User: An arginine stands beside a helical patch of small and greasy side chains on the target, a DUF2793 domain-containing protein from Azospirillum. Here are the sequences.

Target: MTSFPLPPGFALDDIVALTLIAAEMARVRTAEQRPADGDAVYTDGDLAAAGGVYLLNAGASDLVRADYPPGKPCDLWPWANDQWKPKSPIRDAVRGCALGAFEISRRLRAGEPVEG

Starting minibinder: MSKVDFDAVSKRQRAKVKYDPKLEEDKDFAVDFFRSILENNEIELTEAELDRALSIIYADVDSYEDD

Folding the sequences together gives this model.
Amino acid sequence: MTSFPLPPGFALDDIVALTLIAAEMARVRTAEQRPADGDAVYTDGDLAAAGGVYLLNAGASDLVRADYPPGKPCDLWPWANDQWKPKSPIRDAVRGCALGAFEISRRLRAGEPVEG
Amino acid sequence: MSKVDFDAVSKRQRAKVKYDPKLEEDKDFAVDFFRSILENNEIELTEAELDRALSIIYADVDSYEDD
Repeated sequence: MTSFPLPPGFALDDIVALTLIAAEMARVRTAEQRPADGDAVYTDGDLAAAGGVYLLNAGASDLVRADYPPGKPCDLWPWANDQWKPKSPIRDAVRGCALGAFEISRRLRAGEPVEG
Repeated sequence: MSKVDFDAVSKRQRAKVKYDPKLEEDKDFAVDFFRSILENNEIELTEAELDRALSIIYADVDSYEDD
């Protein structure tokens, strides 16, 4: 199945954004060698938490972002400090979205229903 | 007017970032994903739109080297 019609009004930049997110997910799976079944350990929602922290950083002012340089994440960060690697706002948003997508993927693979 | 040549534009934009054997498969995946969406939805871009989009895509993948 190769057809997936996009809804009317989808901007080119929406497609580019999806591309950047997909590429980041692929990078994590292959370059960092983190296959999908390895996500099963994050039952506390850490993928979503880490993604949320990257998204907060992406939306933050330059002044706020300066408080959280690489290696010094905020208290909501669920992993080791040296795993916190903020970049540009776009790059942080891409990483945050990819982590959120992995949370969705993990929960689907665990058999969780889409509706509550 | 002839259709915009995706491969020619892609090659031009790819040449603007350094060859890095660790990132070439990442570049291939991103570009193939983008092309697939365009083709499956019969989206035809102008050369300017394609140049801009591929420039962004290649630049993002090139930024991976710190991870």

How do they meet?

Advisor: The binder's second and third helices lie along the target from Leu12 to Arg27 and reach that arginine, Arg91. Every structure and effect here is computed, with no binding measured.

User: Take D26Y, E42K, D60F and Y64F. Binder Asp26 grazes target Arg27 and Thr30, Glu42 has no steady partner, Asp60 meets Leu20 and pairs with Arg91, and Tyr64 contacts Ala23, Arg27 and Arg91. Is this an upgrade?

Advisor: Yes, a predicted upgrade, and it becomes the working design. Tyr26 lies against target Ala26, Arg27 and Thr30, hydrogen-bonding to Thr30 and Ala31's backbone. Phe60 covers Leu20, Arg91 and Val94, Phe64 meets Ala23 and Arg27, and binder Ser63 and Asp66 engage Arg91. Added nonpolar burial may help, but no substitution earns sole credit.

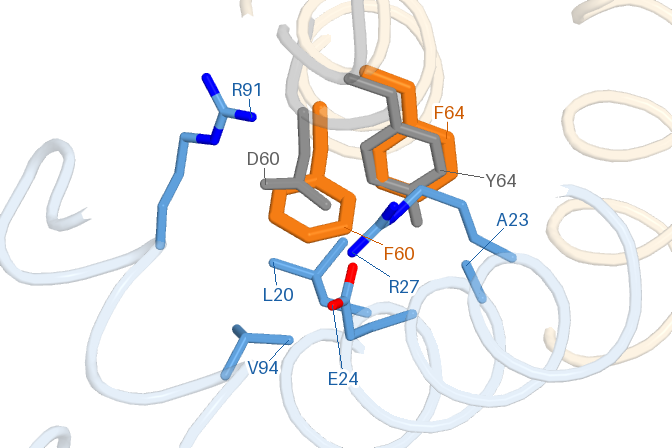
Y64F and D60F near Leu20, Arg27 and Arg91, with old side chains gray, new ones orange and target residues blue. In every panel, a dashed line is a polar contact in that particular model; the text counts only contacts that most of the models share.

User: Does binding survive A30T, F34L, S63D and F64Y intact? Binder Ala30 skims target Thr19 and Ala23, Phe34 covers Leu12 and Ile15, Ser63 holds Arg91, and Phe64 meets Ala23 and Arg27.

Advisor: No, predicted binding weakens greatly. Thr30 of the binder reaches target Ala23 and Asp63 pairs with Arg91, but Leu34 and Tyr64 hardly make contact. Lost aromatic packing probably outweighs the gains.

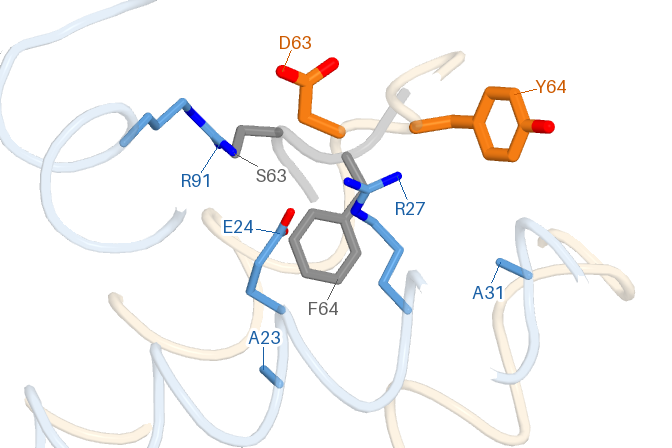
F64Y and S63D near target Ala23, Arg27 and Arg91.

User: Binder Leu45, in a loop, rests on target Leu12. Which way does L45V push binding?

Advisor: Upward in the prediction, so it is kept. Valine also meets Leu12; the shorter side chain may fit better, though the contacts show no difference.

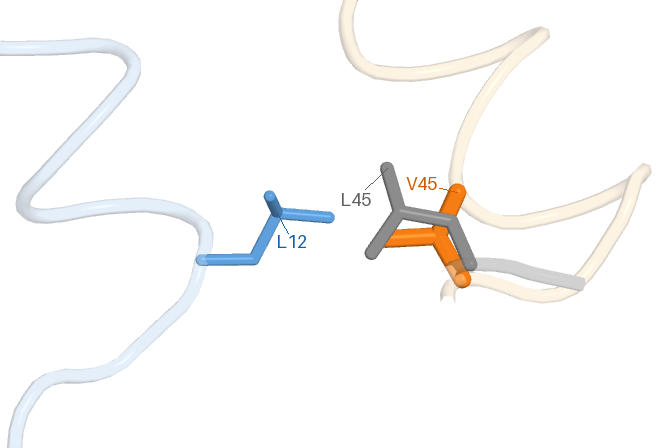
L45V beside target Leu12.

User: Are I37L, N40K, E49D and A53L favourable? Binder Ile37 meets target Ile15, Asn40 has no steady partner, Glu49 meets Leu12, and Ala53 skims Val16.

Advisor: No, they are predicted to be strongly unfavourable. The binder finds no reliable placement. Leucine might crowd target Val16, but the cause is unresolved.

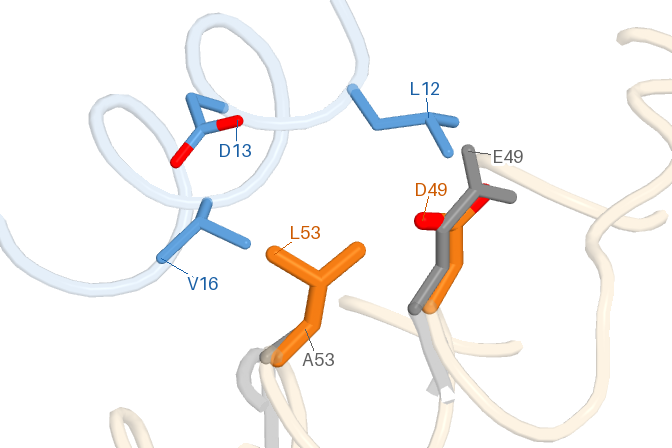
A53L and E49D near target Leu12, Asp13 and Val16.

User: Does N40S alone, at that unengaged position, make a weaker binder?

Advisor: Not weaker, just equivalent in the model. Serine finds no partner either, and the working design stays.

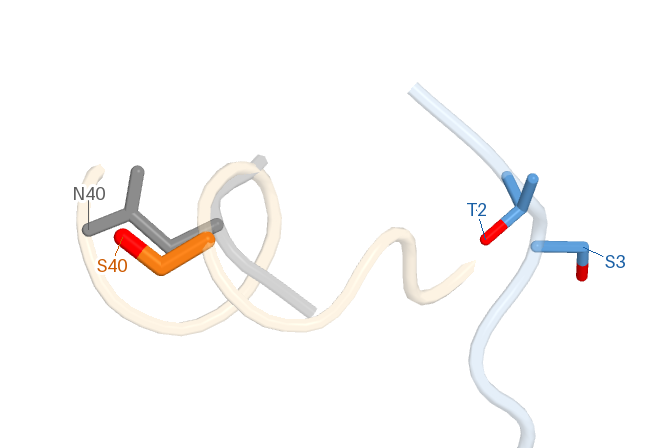
N40S near target Thr2 and Ser3.

User: Binder Ser36 also lacks steady contact. Is S36G an upgrade?

Advisor: No, a predicted sideways move, and it is not kept. Glycine can loosen a helix, but no cost shows here.

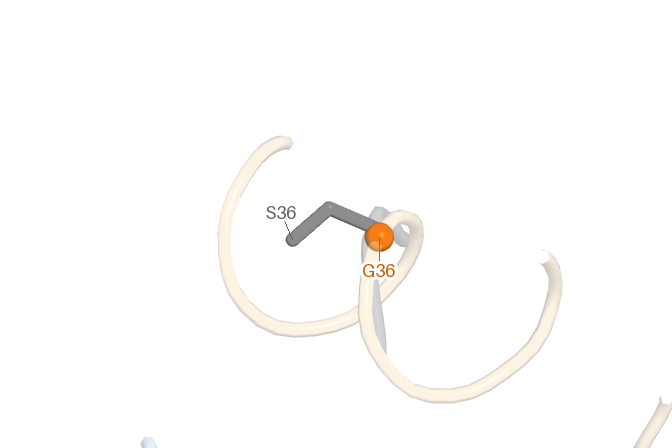
S36G, with no target residue close enough to draw.

User: Binder Phe29 covers target Ala22, Ala23 and Ala26. Does binding survive F29L intact?

Advisor: No, it is predicted to weaken sharply. Leucine reaches only Ala26, and binder Ser63 loses Arg91. Alanines leave a shallow surface that a broad ring probably covers better.

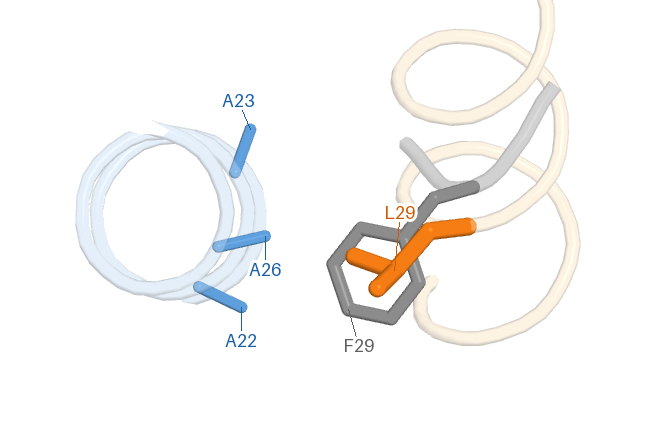
F29L against target Ala22, Ala23 and Ala26.

User: Where do D20N, Y26L, D32N and N40S push binding? Only binder Tyr26 has steady contacts, with target Ala26, Arg27, Thr30 and Ala31.

Advisor: Nowhere; predicted binding stays put, as does the working design. Leu26 keeps Ala26 and Arg27 without the hydrogen bonds, suggesting that packing matters more here, unless the other substitutions compensate.

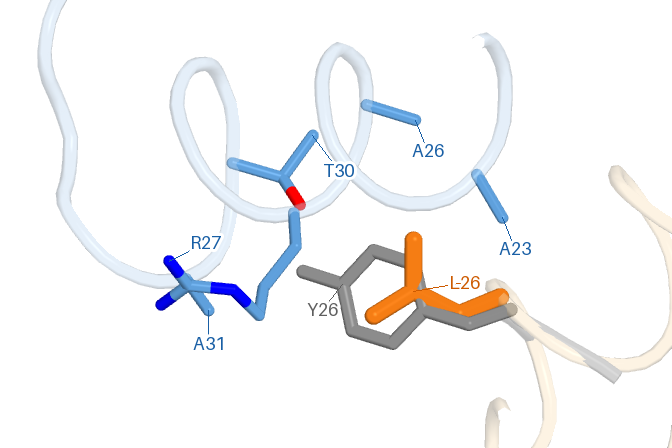
Y26L near target Ala26, Arg27, Thr30 and Ala31.

User: Binder Glu49 lies against target Leu12. Is E49I favourable?

Advisor: No, it is modelled as unfavourable. Isoleucine still meets Leu12, while binder Phe34 loses target Thr19. Its branched shape may disturb nearby packing.

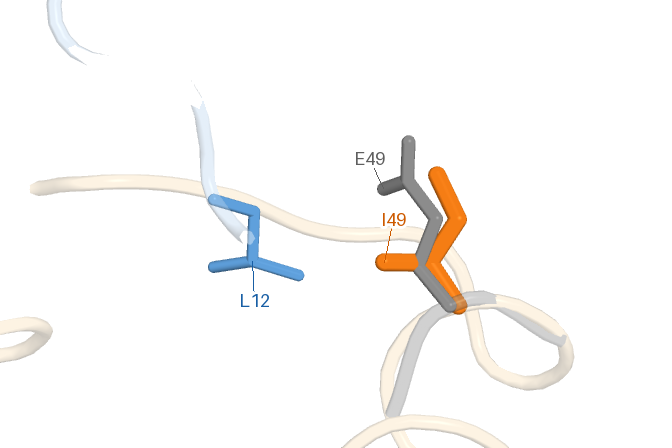
E49I beside target Leu12.

User: Do Q13E, D20N, E25G and N40S make a weaker binder? Binder Glu25 grazes target Thr30, and the rest have no steady partners.

Advisor: Not weaker; predicted to be stronger, in fact, and all four carry forward. None of the new residues makes steady contact, so the interface does not explain the gain.

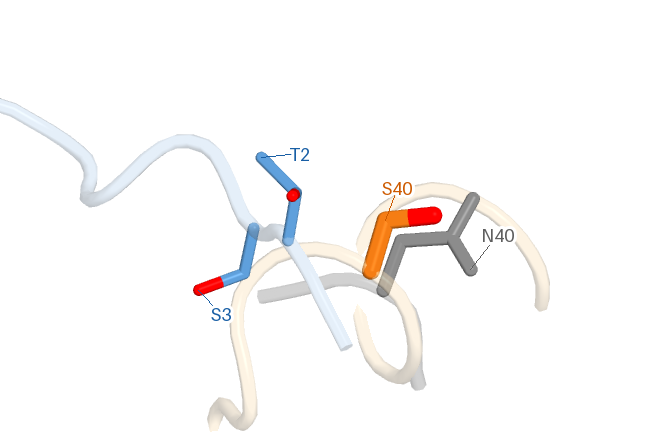
N40S near target Thr2 and Ser3.

User: Binder Tyr26 still meets target Ala26 and Arg27 and hydrogen-bonds to Thr30 and Ala31. Is reverting it with Y26D an upgrade?

Advisor: No, a predicted downgrade. Aspartate merely brushes Thr30. Given the leucine variant, lost nonpolar bulk is the likelier reason than lost hydrogen bonds.

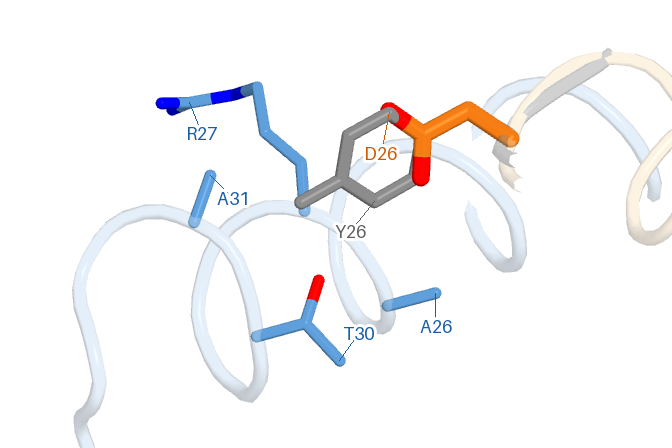
Y26D near target Ala26, Arg27 and Thr30.

User: Does binding survive L38I, E49L, S63Q and D66Q intact? Binder Leu38 skims target Leu12 and Ile15, Glu49 meets Leu12, and Ser63 and Asp66 hold Arg91.

Advisor: No, it weakens in the prediction. Ile38 changes little, Leu49 and Gln63 only graze their partners, and neutral Gln66 loses the salt bridge. A looser hold on target Arg91 may contribute.

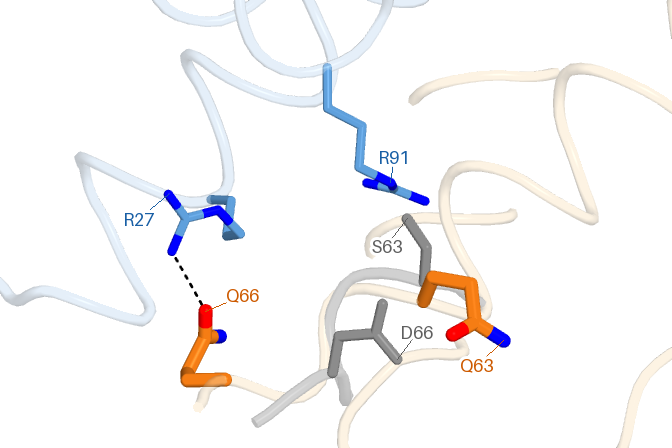
D66Q and S63Q near target Arg27 and Arg91, with the old binder laid onto the new pose.

User: Binder Lys3 has no steady partner. Which way does K3N push binding?

Advisor: Nowhere, by the prediction, and it is left out. Asparagine stays clear of the target too.

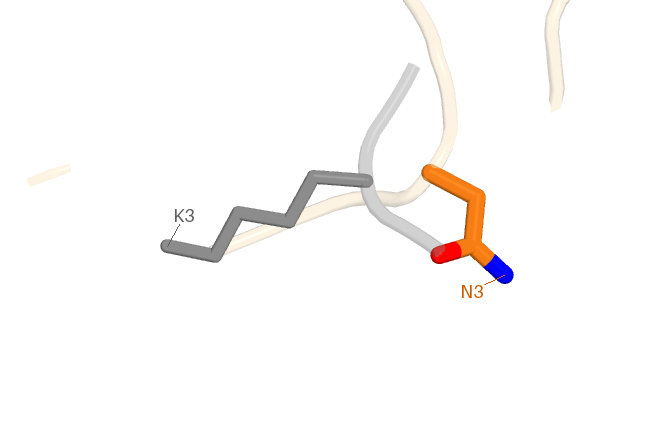
K3N, with no target residue close enough to draw.

User: Are F29Y, N41L, R52Y and D67Y favourable? Binder Phe29 covers the target's alanines, Asn41 grazes Phe4, and Arg52 and Asp67 pair with Asp13 and Lys87.

Advisor: No, strongly unfavourable in the model. Tyr29 keeps the alanines and Leu41 still grazes Phe4. Tyr52 hydrogen-bonds to Asp13 and Tyr67 meets Arg27 and Lys87, but both salt bridges vanish. That may be the cost, or the hydroxyl at 29 may be poorly accommodated.

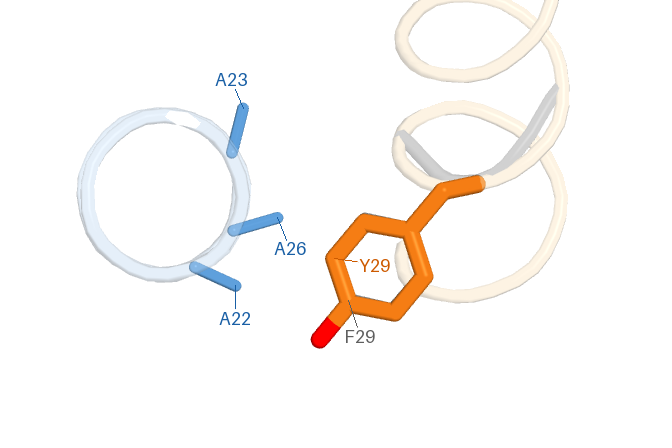
F29Y against target Ala22, Ala23 and Ala26.

User: Do Y26H, K42L, F60R and D66E make a weaker binder? Binder Tyr26 spans target Ala26 to Ala31, Lys42 skims Ser3, Phe60 covers Leu20, Arg91 and Val94, and Asp66 pairs with Arg91.

Advisor: Yes, a much weaker predicted binder. His26 keeps only a hydrogen bond to Thr30, while Leu42 and Glu66 make glancing contacts. Arg60 pairs with target Glu24 but sits near Arg27 and Arg91, so repulsion plausibly adds to lost packing.

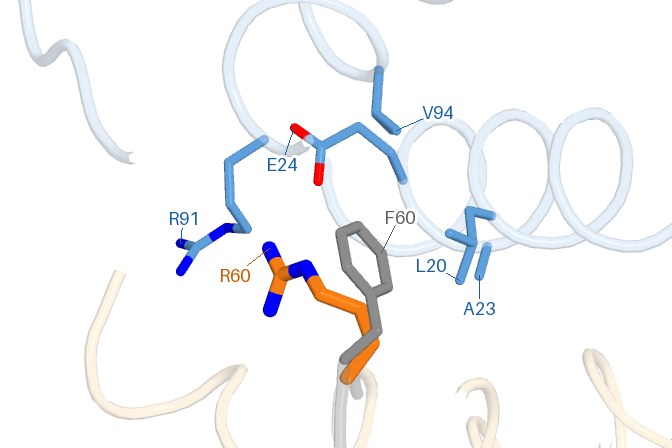
F60R near target Leu20, Glu24 and Arg91.

User: Is restoring starting residues with S40N, V45L, F60D and F64Y an upgrade? Binder Ser40 is unengaged, Val45 meets target Leu12, Phe60 covers Leu20, Arg91 and Val94, and Phe64 meets Ala23 and Arg27.

Advisor: No, a computed downgrade. Asp60 regains its salt bridge with Arg91 and Tyr64 hydrogen-bonds to the target backbone, but Val94 is uncovered and binder Asp66 loses Arg91. Extra polar bonds may not repay the cost of shedding water, though undoing L45V could also contribute.

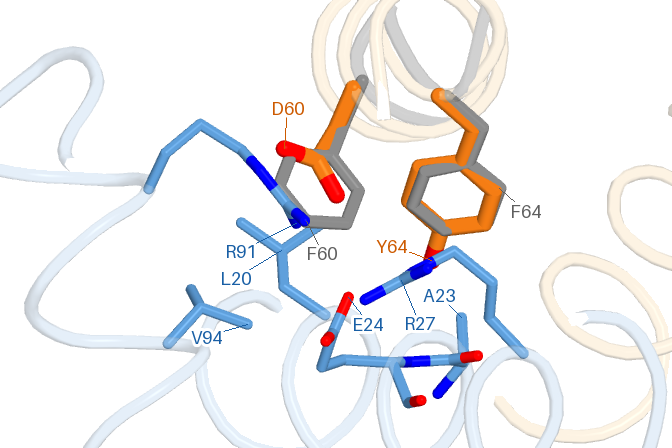
F64Y and F60D near target Ala23, Glu24, Arg91 and Val94.

User: Does binding survive F29L, F33M, I57F and F60L intact? Binder Phe29 covers the target's alanines, Phe33 meets Thr19 and Ala22, Ile57 meets Thr19, and Phe60 spans Leu20, Arg91 and Val94.

Advisor: No, predicted binding falls steeply, and the model cannot place the binder with confidence. F29L is already costly alone, so the others' share is unknown. Staying hydrophobic is apparently not enough without the matching shape.

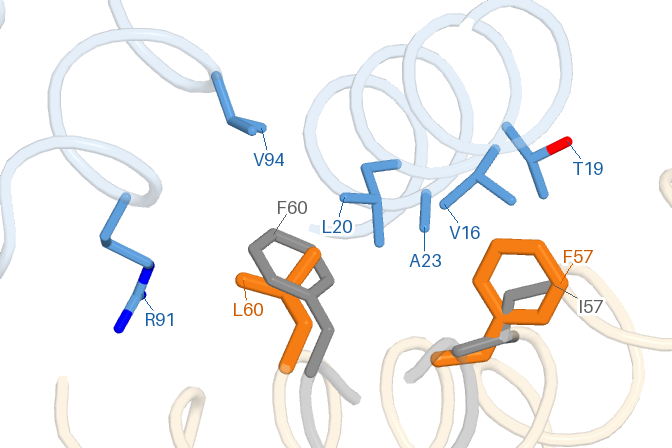
I57F and F60L near target Thr19, Leu20 and Val94.

User: Which design is best overall?

Advisor: The working design with Q13E, D20N, E25G, D26Y, N40S, E42K, L45V, D60F and Y64F, predicted to bind far better than the start through a confidently modelled interface.

Final sequence: MSKVDFDAVSKRERAKVKYNPKLEGYKDFAVDFFRSILESNKIEVTEAELDRALSIIYAFVDSFEDD

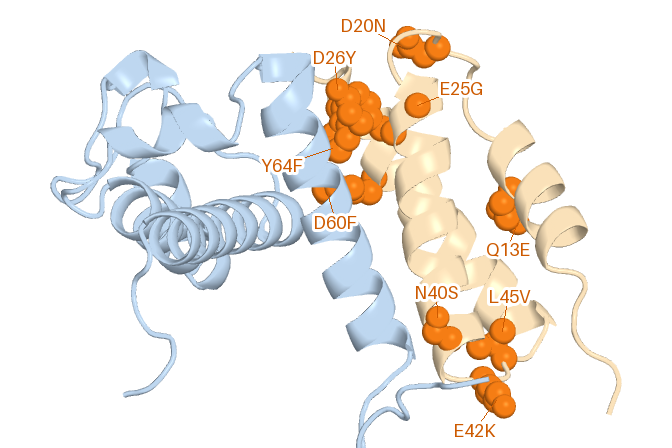
The final complex, with the target pale blue, the binder pale orange and side chains that differ from the start as orange spheres.

User: What does this target want from a binder?

Advisor: The predictions favor well-fitted nonpolar cover along its helix. The clearest single-substitution evidence supports binder Phe29 over the target's alanines, a bulky residue such as tyrosine at 26 against Ala26 and Arg27, and Val45 and Glu49 beside Leu12.

Grouped variants suggest keeping binder Phe33, Phe34, Ile37 and Ile57 along target Leu12 to Ala22, Phe60 over Leu20 and Val94, and Phe64 against Ala23 and Arg27. They also favor complementary charges at the edges: binder Arg52 for target Asp13, Asp66 for Arg91, and Asp67 for Lys87.

The predictions argue against leucine at 29, aspartate at 26, isoleucine at 49 and, less certainly, either charge at 60, where a ring seems to suit the surface beside target Arg91 best.